# Mutations in a minibinder against a PadR family protein

The target was a transcription regulator PadR N-terminal domain-containing protein from Bacillales.

Target sequence: MPRNDTIELGELTDSMLYILLALTEARHGYLIMQFVEELTNGRIKIGPASMYTIIKKLVNAQLIDPIDGDGKQKRYVITGQGRALVAEDLKRRQAIVDDARFILDGEGHR

Starting minibinder sequence: QTITVQEFFDYLLEMAEENENEENGLKERYMRAAEALDAYVRREGLTADTDLLDEFGLEDGEAENAAELFEIFYRRYVQ

Predicted structure:
């Protein structure tokens, strides 16, 4: 099967972005979902199937690393590559916000 | 003596990963169990540290490990 083309294009979905943010500290799988939901006050809910798929994609793209825990449960943590991609994605999103505010605020003055 | 939400959830995902390339349906069963556990935890307002043996009202010896808990959980909440 071909690679995950979404990450090759350098675009992060909202769920991928939030999982990367959750993994700025090493976390077990369940705590990733819990962290994202708490951070967003329930706005973003990532289910187990989505988390499973996204984690595999992020590992394959070298944006996160699996860390062997003390013998029992796998944790994950963001890589330097992952941090860089988040930073680029945030710049893209901020530019969109800025463009929208310019138009919408200007519309209110017309 | 306890099996927490976090421990059982991570067990289910680990077992799904171990069966990723098998054609026996086990990956799908483990993932369905993970989805059901997530729904249960959200519905009941549980935390990562909640002891599932207590939560499910299991008596001593009914589930001594995650694999035994999986069989009980699957029968009760997934089937």
């Amino acid at each position: 099967m071909p690679r995950n083309d979404t990450i090759e294009l350098g675009e992060l979905t909202d769920s991928m972005l939030y999982i990367l943010l959750a993994l700025t500290e090493a976390r077990h799988g369940y705590l990733i979902m819990q962290f994202v939901e708490e951070l967003t006050n329930g706005r973003i809910k990532i289910g187990p199937a989505s988390m499973y798929t996204i984690i595999k994609k992020l590992v394959n793209a070298q944006l996160i690393d699996p860390i062997d825990g003390d013998g029992k449960q796998k944790r994950y943590v963001i890589t330097g590559q992952g941090r860089a991609l988040v930073a680029e994605d945030l710049k893209r999103r901020q530019a969109i916000v800025d463009d929208a505010r310019f138009i919408l605020d200007g519309e209110g003055h017309r | 003596q306890t099996i927490t939400v976090q421990e059982f959830f991570d067990y289910l995902l680990e077992m799904a990963e171990e069966n990723e390339n098998e054609e026996n349906g086990l990956k799908e069963r483990y993932m369905r169990a993970a989805e059901a556990l997530d729904a249960y935890v959200r519905r009941e307002g549980l935390t990562a540290d909640t002891d599932l043996l207590d939560e499910f009202g299991l008596e001593d010896g009914e589930a001594e490990n995650a694999a035994e808990l999986f069989e009980i959980f699957y029968r009760r909440y997934v089937q």

All structures and changes in binding were computed predictions, and none was checked by measurement.

## 1. D10->R/E17->I/E20->D

This mutant was predicted to impair binding. Binder R10 hydrogen-bonded to target H28 and Q73 instead of the backbone of target Y30. Binder I17 gave up a salt bridge to target K74 for packing against target Y52, while D20 preserved the interactions of E20. The lost backbone bond or charge pair may have been responsible, and the starting design remained the parent sequence.

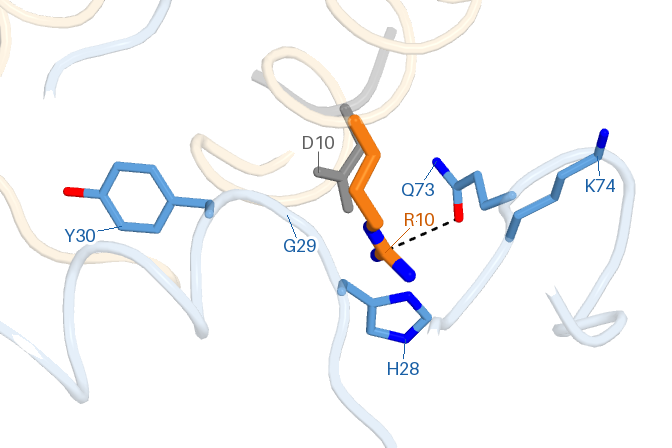
Binder D10->R near target H28, G29, Y30, Q73 and K74, with the old side chain gray, the new one orange and target residues blue. Throughout, dashed lines are the polar contacts of just the one model drawn; the discussion ignores those that don't recur across predictions.

## 2. A48->P

A48->P left predicted affinity essentially unchanged and was not kept. The proline extended this binder loop's contact from target Y30 to L31 and Q34, while binder E20 exchanged its salt bridge with target K56 for simple packing.

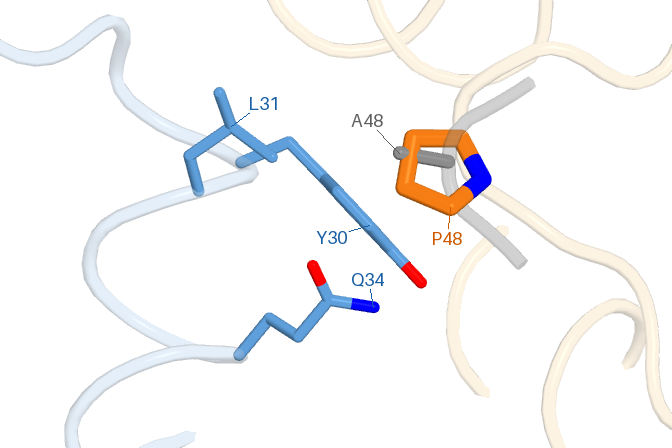
Binder A48->P beside target Y30, L31 and Q34.

## 3. F9->Y/D10->S/E20->W

The calculation strongly disfavored this mutant and gave no reliable bound structure. In the parent sequence, binder F9 lay against target G29, Y30, M33, P48 and M51, a largely nonpolar patch that may accommodate a hydroxyl poorly. The other mutations removed carboxylates that had engaged the target's Y30 backbone, Y52 and K56.

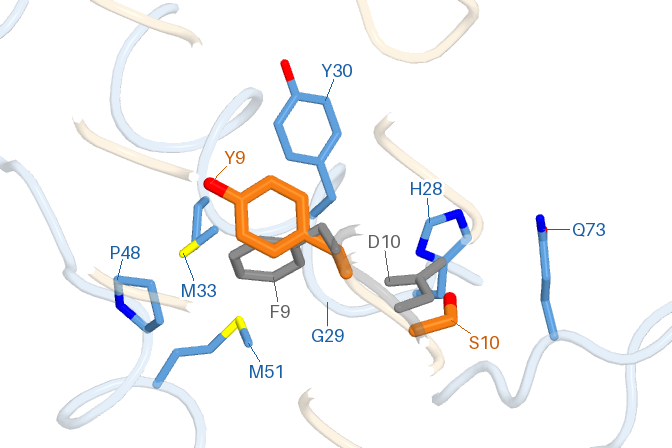
Binder F9->Y/D10->S with target H28, G29, Y30, M33, P48, M51 and Q73.

## 4. T2->K

T2->K was expected to have little effect on affinity. Neither side chain made lasting contact with the target from this loop position, and the parent sequence was retained.

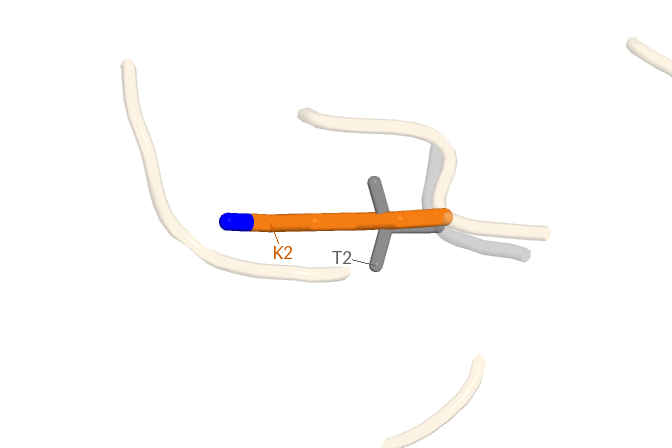
Binder T2->K, with no target residue near enough to draw.

## 5. D38->Y

D38->Y was predicted to improve binding. The aspartate, on the binder's second helix, had rested only against target P48. Tyrosine kept that contact, reached target Y30 and M33, and hydrogen-bonded to target E37. Its ring probably suited the nonpolar surface while its hydroxyl served the acidic edge. This mutant became the parent sequence.

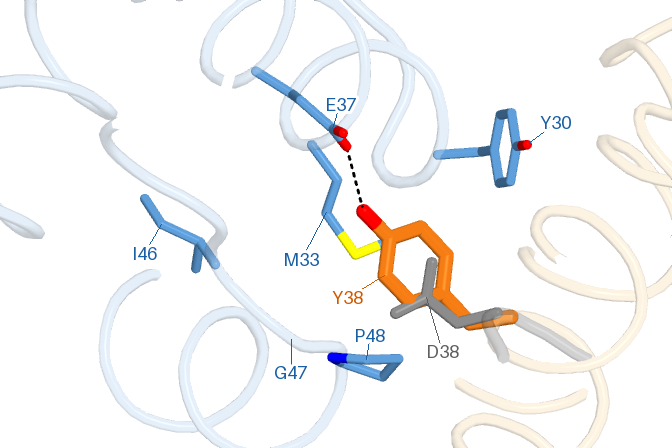
Binder D38->Y among target Y30, M33, E37 and P48.

## 6. F9->Y/K27->W/Y38->R

These mutations were expected to reduce affinity sharply, and the complex could not be modelled with confidence. They altered the nonpolar contact at binder F9, put a bulky ring where K27 had met target Y52, and removed the newly acquired tyrosine. Their separate costs were unresolved.

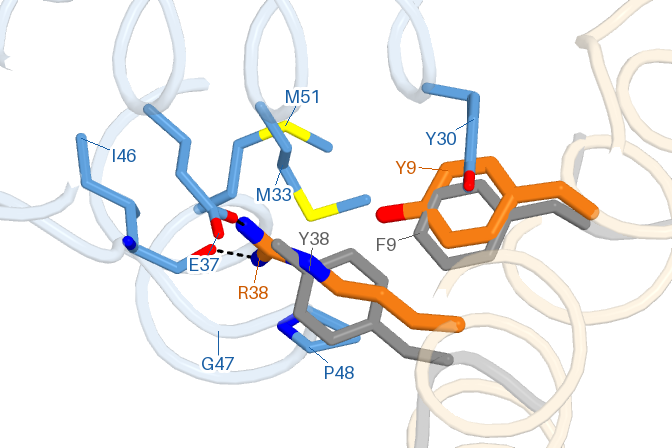
Binder F9->Y/Y38->R with target Y30, M33, E37, P48 and M51.

## 7. E20->I/R42->Q/A48->K

This combination was predicted to impair binding severely. Binder E20 had hydrogen-bonded to target Y52, and binder R42 had paired with target E37; their replacements only grazed those partners. Binder A16 also lost contact with target Y52. Binder K48 reached target L31 as well as Y30, apparently too little to offset the missing polar interactions.

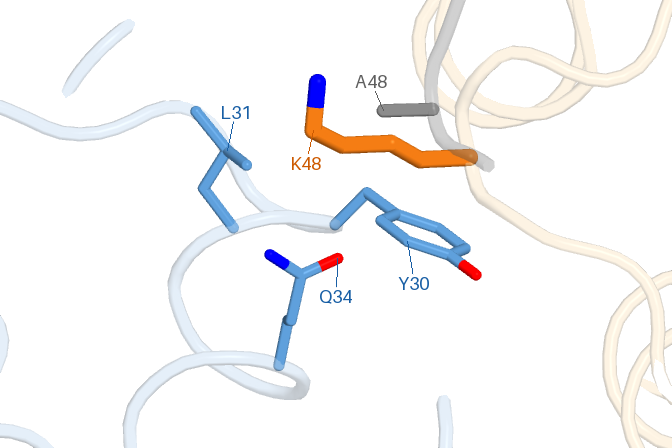
Binder A48->K beside target Y30, L31 and Q34.

## 8. E20->L

E20->L alone was strongly disfavored by the calculation. The loop glutamate had hydrogen-bonded to target Y52 and lain against target K56, whereas leucine scarcely reached either. Binder A16 again lost its packing against target Y52, suggesting that the carboxylate helped seat the neighboring end of the first helix.

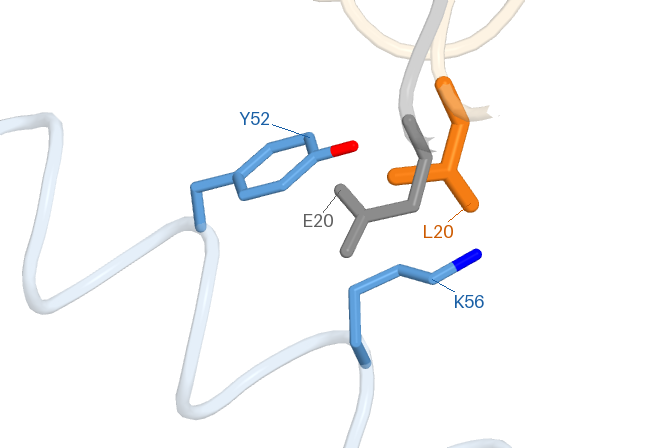
Binder E20->L near target Y52 and K56.

## 9. E17->Q/E35->R/R42->Y

A large reduction in affinity was expected for this mutant, which had no dependable binding geometry. The mutations removed the charges that had paired binder E17 with target K74 and binder R42 with target E37. They also replaced binder E35, which had accepted a backbone hydrogen bond from target A49, a role the arginine side chain cannot fill.

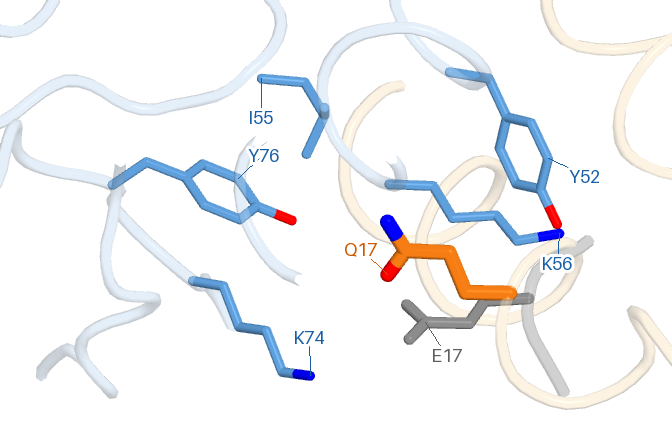
Binder E17->Q with target Y52, I55, K56, K74 and Y76.

## 10. F9->Y/D10->P/Y38->E

This mutant was predicted to impair binding greatly, and its placement on the target was uncertain. Binder D10 had made only marginal contact, but proline could have distorted the first helix. Both aromatic residues facing target Y30, M33 and P48 also became more polar.

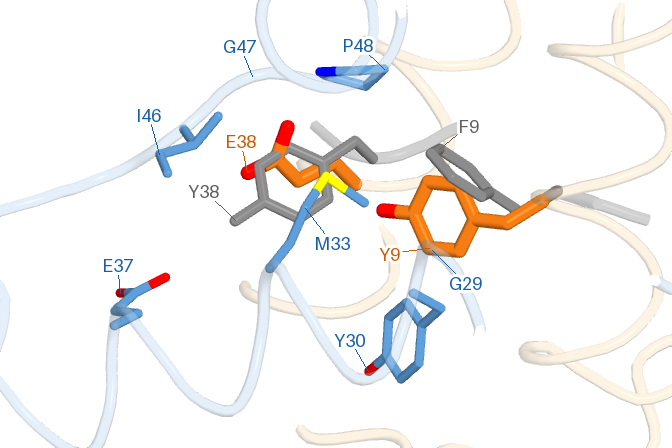
Binder F9->Y/Y38->E with target G29, Y30, M33, E37 and P48.

## 11. A34->W

The calculation heavily disfavored A34->W and produced no trustworthy complex. Alanine, on the binder's second helix, had only brushed target P48. That light contact probably did not signify spare room, at least for a group as large as an indole.

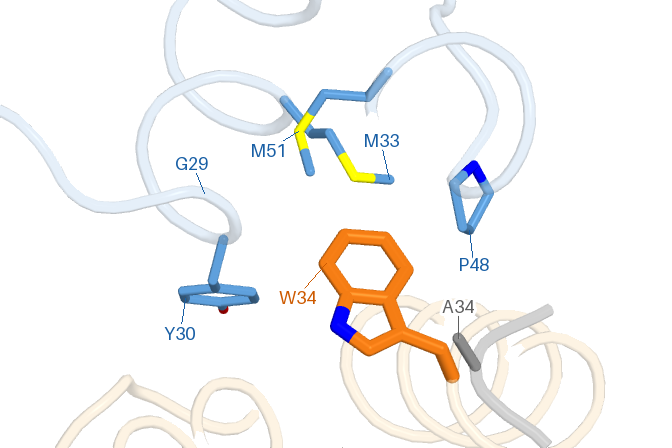
Binder A34->W among target G29, Y30, M33, P48 and M51.

## 12. K27->A/E35->L/R42->K

These mutations were expected to reduce affinity substantially, with no well-defined bound arrangement. Alanine shortened a side chain that had touched target Y52, and leucine could not reproduce the hydrogen bond to the backbone of target A49. Lysine retained the charge facing target E37, but its adequacy could not be judged separately.

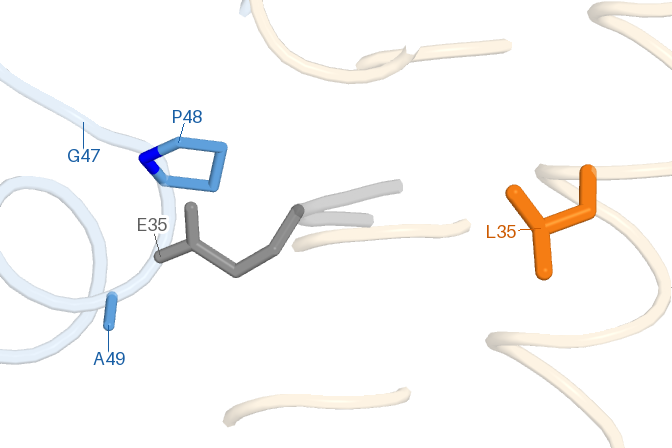
Binder E35->L, superimposed on the earlier design's pose, with target G47, P48 and A49.

## 13. A34->G/Y38->R/R42->A

Binding was predicted to be much impaired in this mutant, and no convincing complex emerged. Both binder side chains that had bonded to target E37 were replaced, removing the aromatic cover that Y38 gave target Y30, M33 and P48 as well. Glycine may also have loosened the second helix.

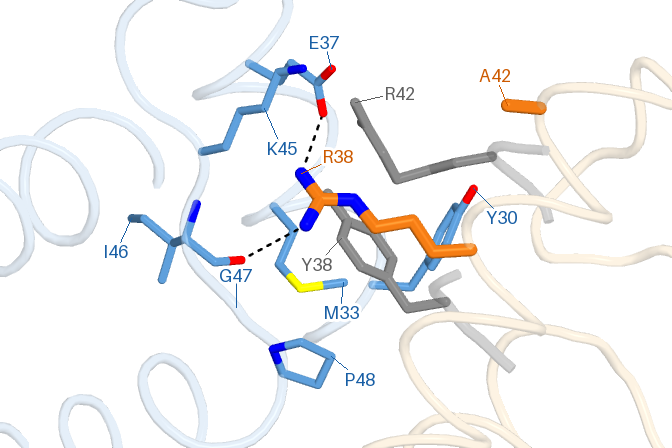
Binder Y38->R/R42->A with target Y30, M33, E37, K45 and P48.

## 14. Q6->A/Y11->M/E14->D

The calculation favored these mutations in the first helix. Binder position 6 shifted its packing from target L31 to Y30, D14 came into faint contact with target K72, Q73 and K74, and position 11 stayed off the interface. Binder Y38 lost its hydrogen bond to target E37, so the contacts did not readily explain the gain. All three mutations entered the parent sequence.

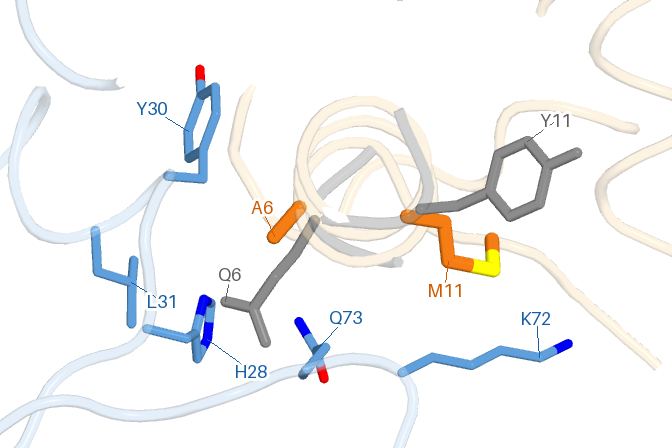
Binder Q6->A/Y11->M with target H28, Y30, L31, K72 and Q73.

## 15. A16->V/V41->A/F56->L

This mutant was expected to enhance affinity and became the parent sequence. Binder V16 still lay against target Y52, though without alanine's backbone hydrogen bond, A41 settled against target Y30, and position 56 remained outside the interface. Binder Y38 regained its bond to target E37, and R42 added a salt bridge to target E38. Closer seating of the second helix may have outweighed the loss of contacts from binder D10 to the target backbone and from K27 to target Y52.

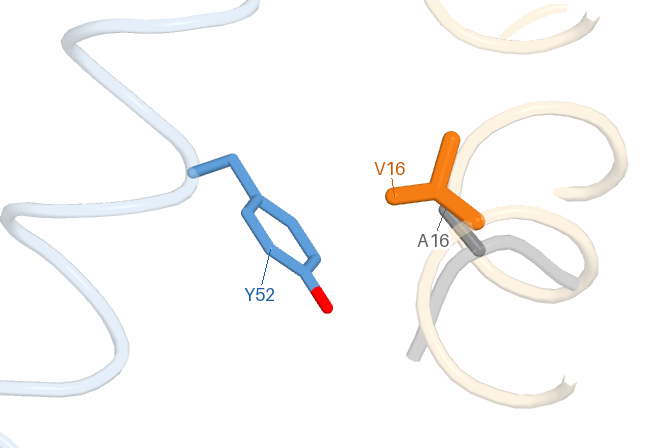
Binder A16->V beside target Y52.

## 16. A6->W/F9->L/V16->M

These mutations were predicted to impair binding severely. Binder L9 still touched target Y30 and P48 but, unlike phenylalanine, missed target M33 and M51. Binder W6 gained packing against target H28, Y30 and Q73, and M16 stayed on target Y52. Elsewhere, binder M31 left target P48 and Y52, and R42 lost target E38. Poorer filling at position 9 was a plausible cause, although the larger residues could also have shifted the helices.

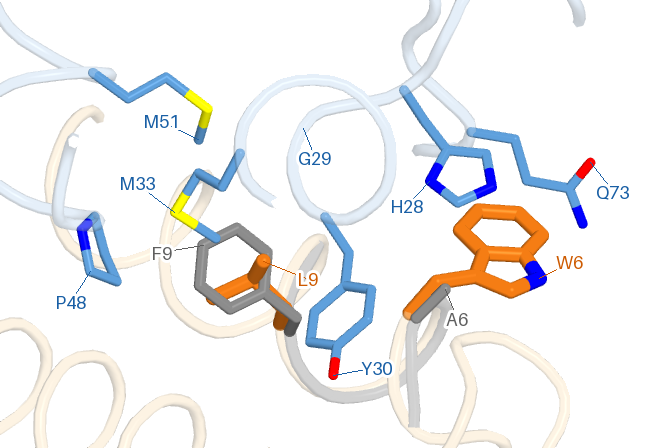
Binder A6->W/F9->L with target H28, Y30, M33, P48, M51 and Q73.

## 17. E18->K

The calculation was indifferent to E18->K, which was not adopted. Neither residue engaged the target consistently, which probably explained why this position on the first helix tolerated a charge reversal.

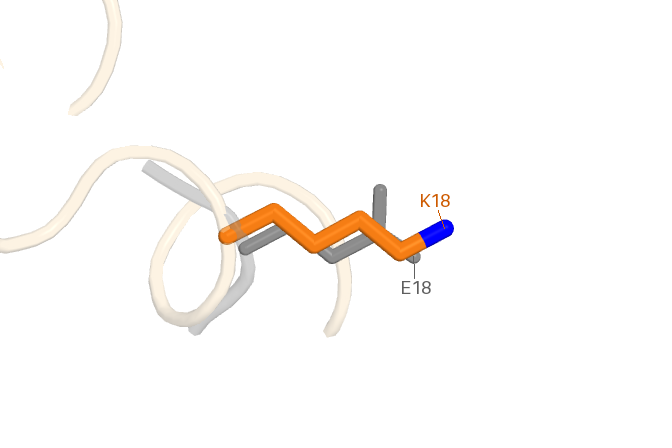
Binder E18->K, with no target residue within drawing range.

## What the predictions favored

The best design was mutant 15, carrying Q6->A/Y11->M/E14->D/A16->V/D38->Y/V41->A/F56->L. It was predicted to bind far better than the starting design, with a confidently modelled interface.

Final sequence: QTITVAEFFDMLLDMVEENENEENGLKERYMRAAEALYAYARREGLTADTDLLDELGLEDGEAENAAELFEIFYRRYVQ

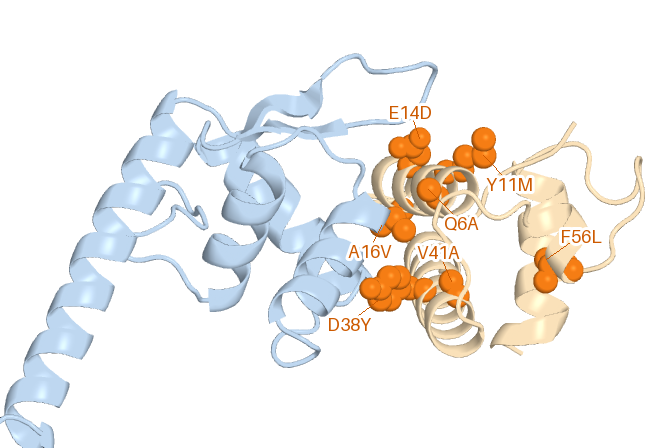
The final complex, with the target pale blue, the binder pale orange and side chains differing from the start as orange spheres.

The predictions favored aromatic cover for the target's nonpolar patch. Binder F9 spanned target Y30, M33, P48 and M51, while binder Y38, the only individually isolated gain, combined ring packing with a hydrogen bond to target E37. Small binder residues V5, A41 and A48 surrounded target Y30, V16 and M31 lay against target Y52, and M31 and E35 met target P48.

Around this center, the preferred design supplied complementary polar groups: a carboxylate at binder position 20 for target Y52, acids at 14 and 17 for target K74, and arginine at 42 for target E37 and E38.

The clearest features to avoid were an aliphatic residue such as leucine at binder position 20 and a bulky one such as tryptophan at 34. Every mutant that replaced binder F9, E35, Y38 or R42 was also strongly disfavored by the calculation, although always in company with other mutations.